The binding site on ribosome maturation factor RimM posed a problem of mixed chemistry: a binder had to fit nonpolar side chains on short strands while accommodating the exposed backbone and acidic groups of neighbouring loops. Variants of a 72-residue minibinder were ranked against this surface. All structures, gains and losses described here were estimated by computation, not measured.

Target sequence: MTKWFNVGKIVNTHGVKGEIRVVSRTDFPEERYKVGNTLYISNEKGGEPFPVKITSHRQHKTFDLLTFEGYGNVNEVEQFKGSLLKVPEDQLGELAEGEYYYHEIIGCNVVTEEGEALGTIKEVLSPGANDVWVIKRPKGQDLLIPYIDDVVLQVNIENKLVTIHVMEGLL

Starting binder: SEMAEFLESDEFDRRAEGKFQTSRTLIRMLKDDMQHSLRRLADPDIDPDLREYSEENLAIATALLEHVLDNQ

Predicted complex (target, then binder):
Amino acid sequence: MTKWFNVGKIVNTHGVKGEIRVVSRTDFPEERYKVGNTLYISNEKGGEPFPVKITSHRQHKTFDLLTFEGYGNVNEVEQFKGSLLKVPEDQLGELAEGEYYYHEIIGCNVVTEEGEALGTIKEVLSPGANDVWVIKRPKGQDLLIPYIDDVVLQVNIENKLVTIHVMEGLL
Amino acid sequence: SEMAEFLESDEFDRRAEGKFQTSRTLIRMLKDDMQHSLRRLADPDIDPDLREYSEENLAIATALLEHVLDNQ
Repeated sequence: MTKWFNVGKIVNTHGVKGEIRVVSRTDFPEERYKVGNTLYISNEKGGEPFPVKITSHRQHKTFDLLTFEGYGNVNEVEQFKGSLLKVPEDQLGELAEGEYYYHEIIGCNVVTEEGEALGTIKEVLSPGANDVWVIKRPKGQDLLIPYIDDVVLQVNIENKLVTIHVMEGLL
Repeated sequence: SEMAEFLESDEFDRRAEGKFQTSRTLIRMLKDDMQHSLRRLADPDIDPDLREYSEENLAIATALLEHVLDNQ
């Protein structure tokens, strides 16, 4: 299962020649946004994430401005406004391996390590550095969990099953 | 701001203390996200696109924090 890291959010277009304005989520934009690197556009509204190859990068005030191969005018990039820019854990070039899509996670059953059924994933939200998964329970209020390695142990898209660790203890 | 003061308050700490560790982890992450957005929004010269981005993130994080504090 491929692990995705958020490296930025596309907040607007810039000009008419296909530049986009990105708010960076990485401390190393010169490395992450290097020309020739592949980033992945992930639409929070459930669209399929897909690769884009960087053709230019420059900094402008608080934004990073990027262009992508094949997207040379504003009309082609307007659809990306509001999308996240992500990279896979393994050096960014290997999208096809163990990739999951946002829409594949919605509807998965959630169980604890002990096998207790908690509910189904109804929504994924991105309030900041990490995504938050919203679990609809059969009774009671929605359960919120952070999408981090210590909590989400396994995602099995084929079986619609997510296994989580419910940490206990004083610390 | 009022929200920034709440996040540093004894009331916030007390409400977080009684939670399972997964909820406490989430509360800390949401607090950090909110504080980051609040720092950006405190800049009077903030770019309108960055303001909208920060306001949206703050609203989401606030709603999630309230949910966790009340229900988990």

The binder met RimM mainly through helices 3 and 4. Each candidate carried mutations in the binder alone and was compared with the baseline, the best design up to that point.

The first candidate changed Thr22 to Leu in helix 3, where threonine lay against target Val151 and hydrogen-bonded to the backbone of target Met167. It ranked better and became the baseline. Leucine gave up that bond but reached target Pro146 as well as Val151, and binder Met29 gained target Ile148. Nonpolar coverage was probably worth more here than the hydrogen bond.

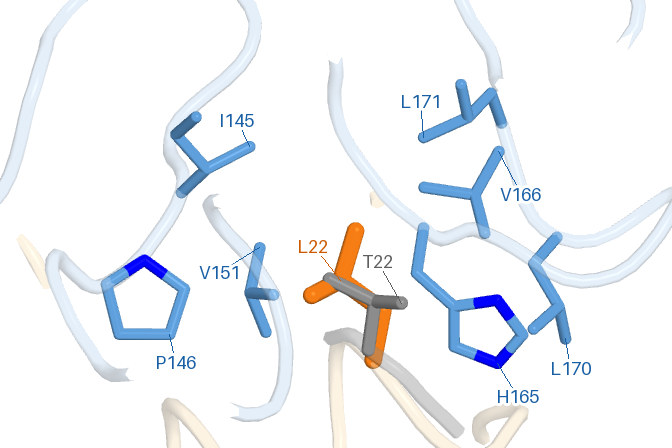
Thr22 to Leu, with the old side chain in gray, the new in orange, and target residues including Pro146 and Val151 in blue. Dashes in these pictures mark polar contacts in a single prediction; the text goes by what most predictions agree on, which may be fewer bonds.

The second combined Leu22 to Lys, Asp33 to Asn, Asp47 to Phe and Ala61 to Thr. Leu22 covered target Pro146 and Val151; Asp33 met target Pro127 and Gly128 and hydrogen-bonded to the Ala129 backbone; loop residue Asp47 formed a salt bridge with target Arg21; and Ala61 grazed target Pro127. The predicted loss was large. No reliable complex emerged, so the cause was uncertain, although lysine's charge seemed ill suited to a nonpolar patch.

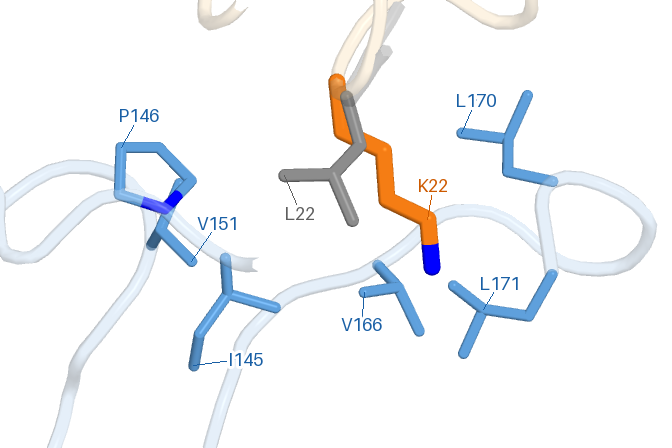
Leu22 to Lys, overlaid on the baseline pose near target Ile145, Pro146 and Val151.

Thr25 to Ile altered a helix 3 residue that only brushed target Ile148. This brought a predicted gain and was kept. Isoleucine made light contact with target Pro146, Ile148 and Met167, and may have suited those nonpolar neighbours better than a hydroxyl did.

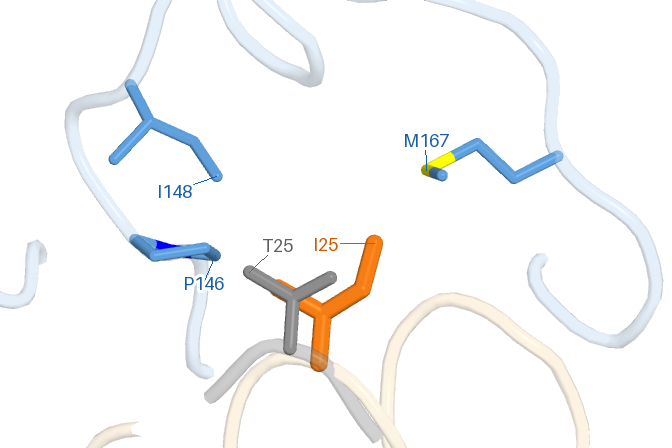
Thr25 to Ile beside target Pro146, Ile148 and Met167.

Next came Leu26 to Tyr, Asp33 to Ile, Arg40 to His and Tyr53 to Met. Leu26 sat among target Val132, Leu144, Ile145 and Pro146, Asp33 held the target's Ala129 backbone, Arg40 skimmed target Thr62, and Tyr53 rested on target Val23. The candidate ranked far worse and could not be placed reliably. Crowding by the new tyrosine or loss of the aspartate's hydrogen bond could have contributed.

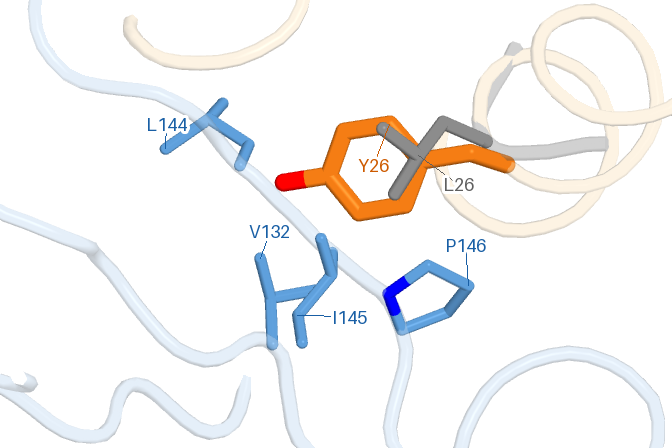
Leu26 to Tyr, overlaid on the baseline pose among target Val132, Leu144, Ile145 and Pro146.

Another candidate joined Leu26 to Met, Leu30 to Phe, Asp33 to Phe and Asn71 to Ser. Leu26 occupied its nonpolar cluster, Leu30 and Asp33 met target Pro127, and Asn71 touched target Gln141. It ranked worse. The phenylalanines spread over more of RimM, but the hydrogen bond to target Ala129 disappeared, Met26 retained only target Pro146, and Ser71 had no lasting partner. The added aromatic surface apparently did not repay these and other lost contacts.

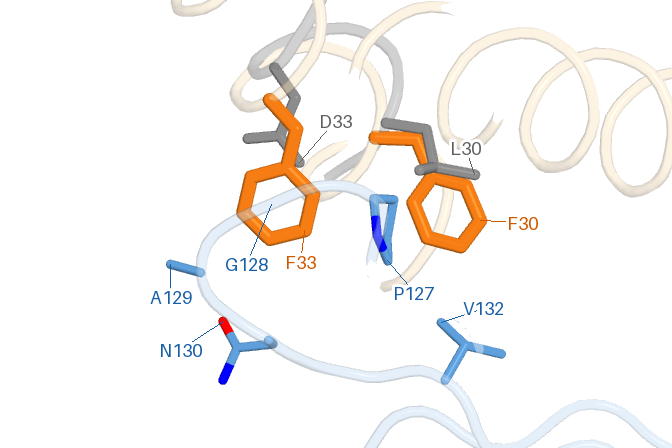
Asp33 to Phe and Leu30 to Phe beside target Pro127 through Asn130 and Val132.

Phe20 to Arg, Asp33 to Met, Leu50 to Met and Gln72 to Val were then tried together. Phe20 lay on target Glu168 and Gly169, and Leu50 on target Thr62, while Asp33 and Gln72 hydrogen-bonded to the target backbone at Ala129 and Leu144, respectively. A large predicted loss followed. Arg20 made a salt bridge with target Glu168, but both backbone bonds vanished, as did that from binder His67 to target Asp142. Their loss plausibly outweighed the new charge pair.

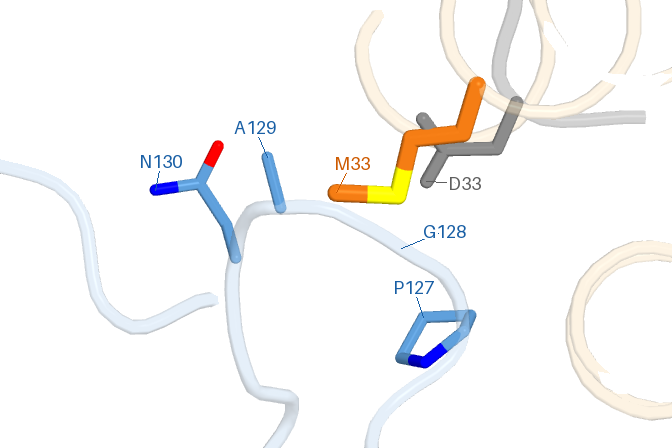
Asp33 to Met beside target Pro127, Gly128, Ala129 and Asn130.

The seventh candidate carried Asp33 to Leu with Asp49 to Glu, Leu50 to Gln and Asn57 to Gln in helix 4. Asp33 and Asn57 both touched target Pro127, Asp49 made polar bonds to target Asn12 and Arg21, and Leu50 met target Thr62. It ranked far worse, with no dependable pose to explain why. Removal of Asp33 was again a suspect, but was not tested alone.

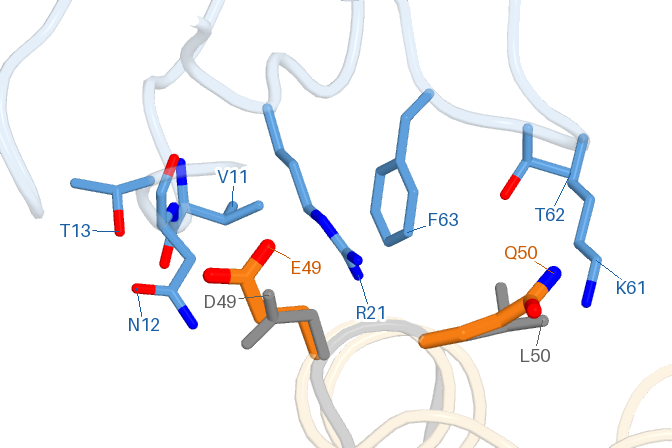
Asp49 to Glu and Leu50 to Gln, overlaid on the baseline pose near target Asn12, Arg21, Thr62 and Phe63.

Leu64 to Phe enlarged a helix 4 side chain surrounded by target Leu125, Pro127, Val132 and Leu144. The result was a large predicted loss, and the binder's placement became uncertain. The rigid ring was probably too bulky for this space.

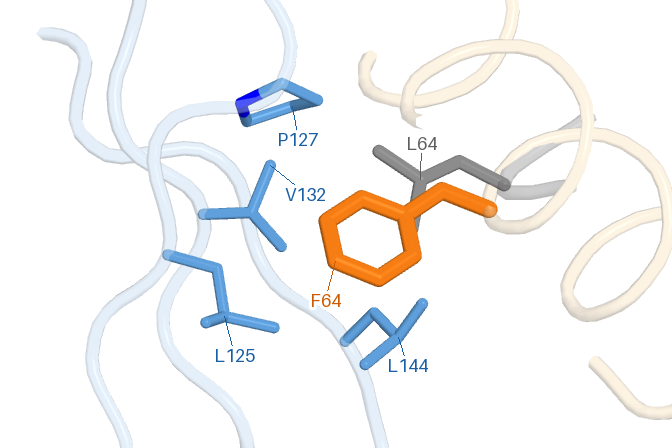
Leu64 to Phe among target Leu125, Pro127, Val132 and Leu144.

Gln21 to Pro changed the start of helix 3, where glutamine leaned on target Met167. The candidate ranked worse. Proline touched target Met167 and Glu168, but binder Phe20 lost Glu168 and binder Leu22 lost Met167, suggesting a cost to neighbouring contacts.

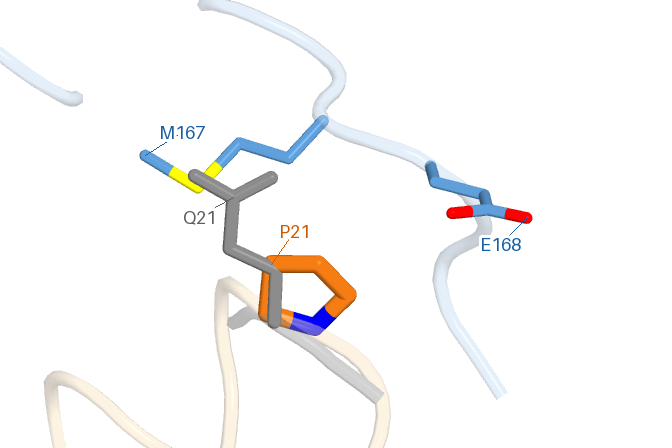
Gln21 to Pro beside target Met167 and Glu168.

Leu64 to Ala shortened the side chain lying amid target Leu125, Pro127, Val132 and Leu144. This gave a predicted loss. Alanine scarcely reached target Leu125 and Leu144, and the reduced packing likely mattered, even though binder Val68 now met Leu144.

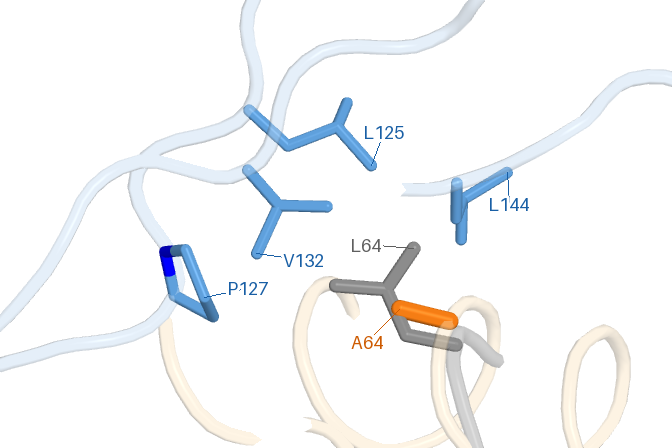
Leu64 to Ala among target Leu125, Pro127, Val132 and Leu144.

Gln21 to Asn kept the amide but trimmed the side chain resting on target Met167. It ranked worse than the baseline. Asparagine contacted target Met167 and Glu168, while binder Phe20 again parted from Glu168, a possible source of the penalty.

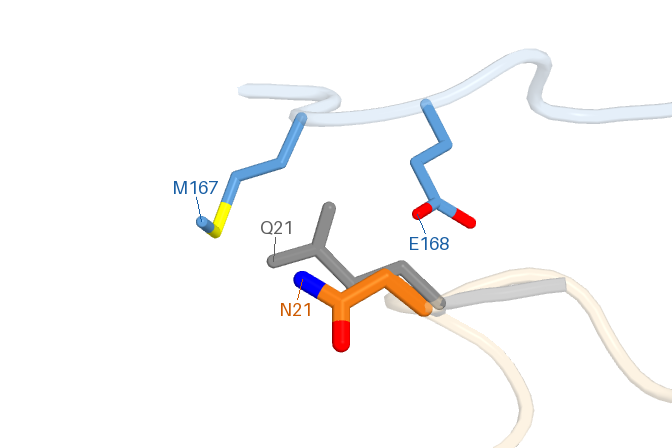
Gln21 to Asn beside target Met167 and Glu168.

Leu64 to Glu put an acid where leucine had contacted target Leu125, Pro127, Val132 and Leu144. The candidate ranked far worse. No trustworthy complex was obtained, but burying a carboxylate among nonpolar groups would be expected to be costly.

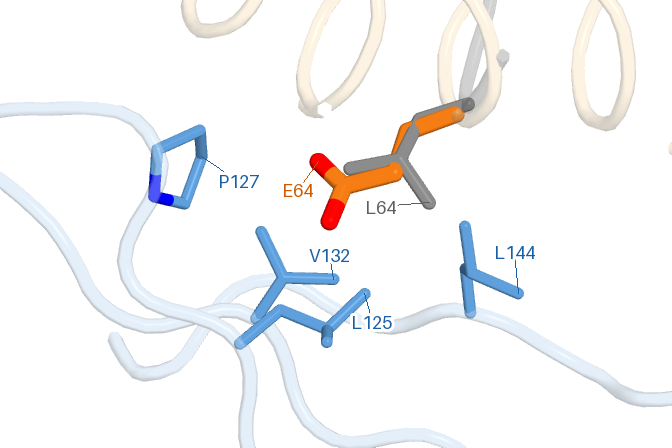
Leu64 to Glu among target Leu125, Pro127, Val132 and Leu144.

Ala61 to Leu added bulk at a helix 4 position just within reach of target Pro127. A predicted loss resulted. Leucine settled against that proline, but binder Leu30 and Asp33 lost contact with it, and binder Leu26 lost target Val132. The larger residue seemed to prop helix 3 away from RimM.

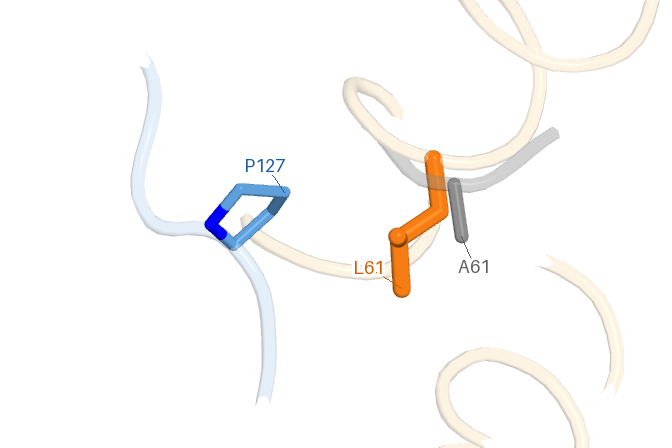
Ala61 to Leu beside target Pro127.

Gln21 to Met replaced the polar neighbour of target Met167 with a nonpolar one. It ranked worse. Methionine kept that contact and added none, while binder Phe20 lost target Glu168, the likely cost shared with proline and asparagine.

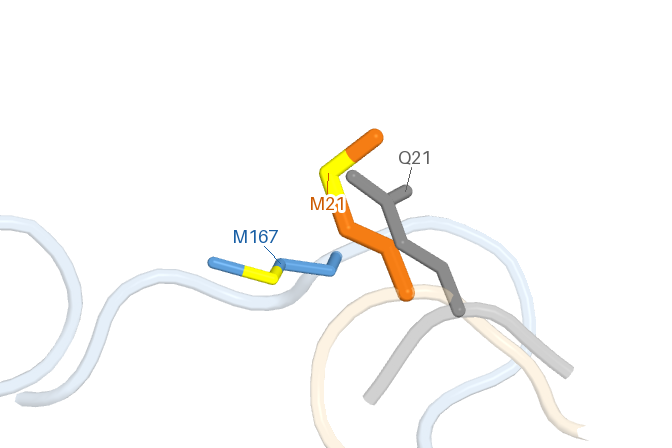
Gln21 to Met beside target Met167.

The next candidate combined Gln21 to Pro, Ile25 to Arg, Tyr53 to Glu and Leu64 to Ala. Gln21 touched target Met167, Ile25 skimmed target Pro146, Ile148 and Met167, Tyr53 lay on target Val23, and Leu64 filled the space by target Leu125 and Leu144. It ranked better, and all four mutations entered the baseline. Binder Arg25 lay along target Ile148 and formed a salt bridge with target Asp150, binder Ile60 gained target Ser126, and Glu53 had no persistent contact. Since Pro21 and Ala64 had each ranked worse alone, the gain probably arose from Arg25, Glu53 or an interplay among the mutations.

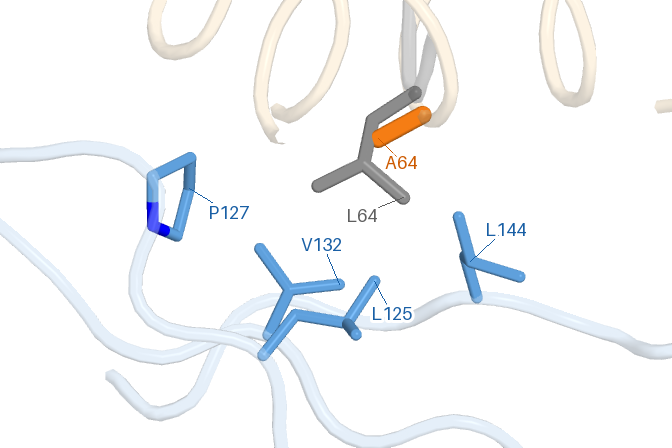
Leu64 to Ala, drawn with target Leu125, Pro127, Val132 and Leu144.

On this baseline came Pro21 to Trp, Leu30 to Tyr, Asp47 to Trp and Asn71 to Arg. Pro21, Leu30 and Asn71 touched target Met167, Pro127 and Gln141, respectively, whereas Asp47 no longer had a stable partner. The predicted loss was large, and the pose was unresolved. Four larger side chains may have crowded the interface, though none could be singled out.

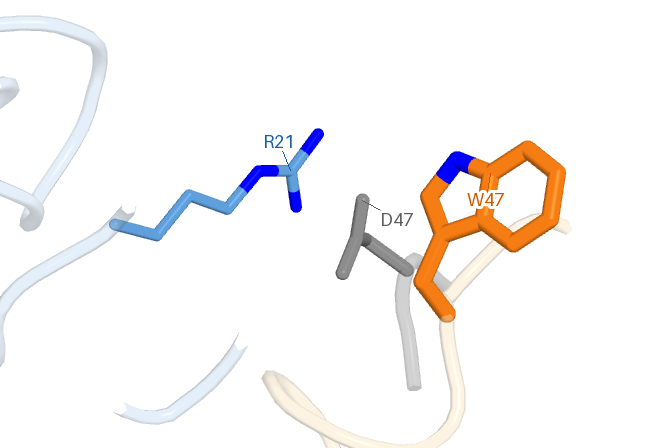
Asp47 to Trp, overlaid on the baseline pose near target Arg21.

Asp49 to Glu, Ala61 to Val, Asn71 to Thr and Gln72 to Gly formed another set. Asp49 by then lacked a regular contact, Ala61 grazed target Pro127, Asn71 met target Gln141, and Gln72 lay along target Leu143 and Leu144, bonding to the latter's backbone. The candidate ranked far worse. With no reliable structure, crowding at position 61 and loss of the terminal hydrogen bond remained only possible explanations.

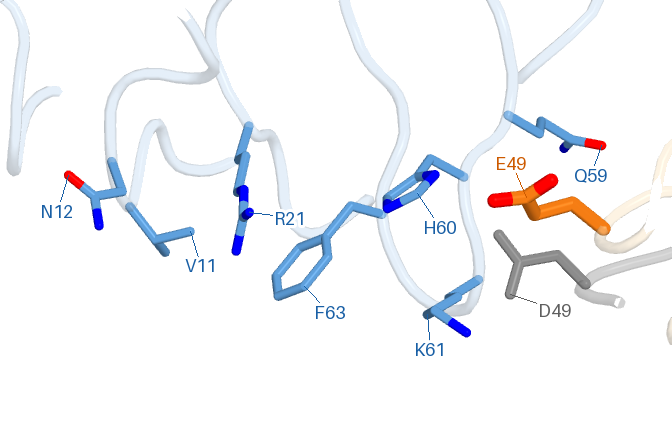
Asp49 to Glu near target Asn12, Arg21 and Phe63.

Glu53 to Tyr restored the starting residue where glutamate had made no sustained contact. It ranked worse, so glutamate stayed. Tyrosine reached target Lys9, Val11 and Val23, while binder Ile60 lost target Ser126. This reversal isolated a contribution from Glu53 that direct contacts did not explain; attraction to nearby target Lys9 and Arg25, or better seating of helix 4, might have been responsible.

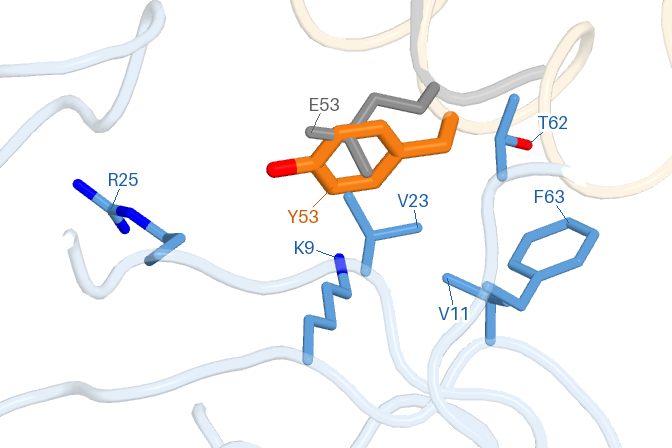
Glu53 to Tyr near target Lys9, Val11, Val23 and Arg25.

The best design overall carried Gln21 to Pro, Thr22 to Leu, Thr25 to Arg, Tyr53 to Glu and Leu64 to Ala. It ranked far better than the start, and its interface was predicted with confidence.

Final binder: SEMAEFLESDEFDRRAEGKFPLSRRLIRMLKDDMQHSLRRLADPDIDPDLREESEENLAIATAALEHVLDNQ

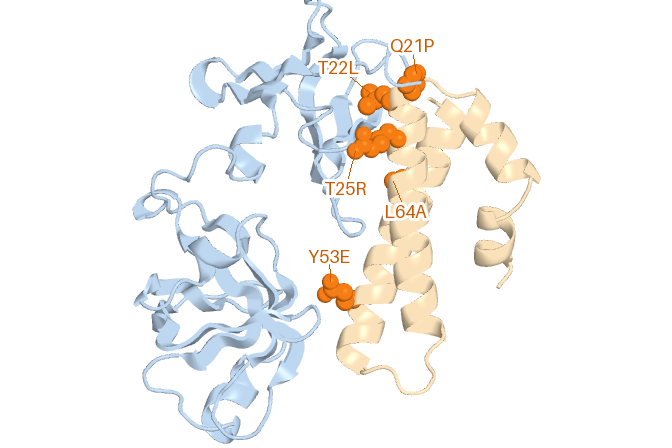
The whole final complex, with RimM in pale blue, the binder in pale orange and side chains that differ from the start as orange spheres.

Taken together, the predictions favored a nonpolar face on helix 3, with binder Leu22, Leu26 and Met29 around target Pro146, and binder Leu30 joining Asn57 and Ile60 of helix 4 at target Pro127. They also favored designs that kept the hydrogen bonds from binder Asp33, His67 and Gln72 to the target backbone at Ala129, Asp142 and Leu144, although none was probed by a single mutation. At binder position 25, isoleucine outranked threonine, and the best combination used an arginine that reached past target Ile148 to Asp150. In that setting, glutamate was preferred to tyrosine at position 53.

The predictions disfavored added bulk at binder position 61 and an aromatic ring or acid at 64. Alanine at 64 and proline at 21 appeared in a better design only in combination, so neither was supported as an improvement in itself. More contact at one position was not favored when it displaced neighbouring residues or came with the loss of those three backbone hydrogen bonds.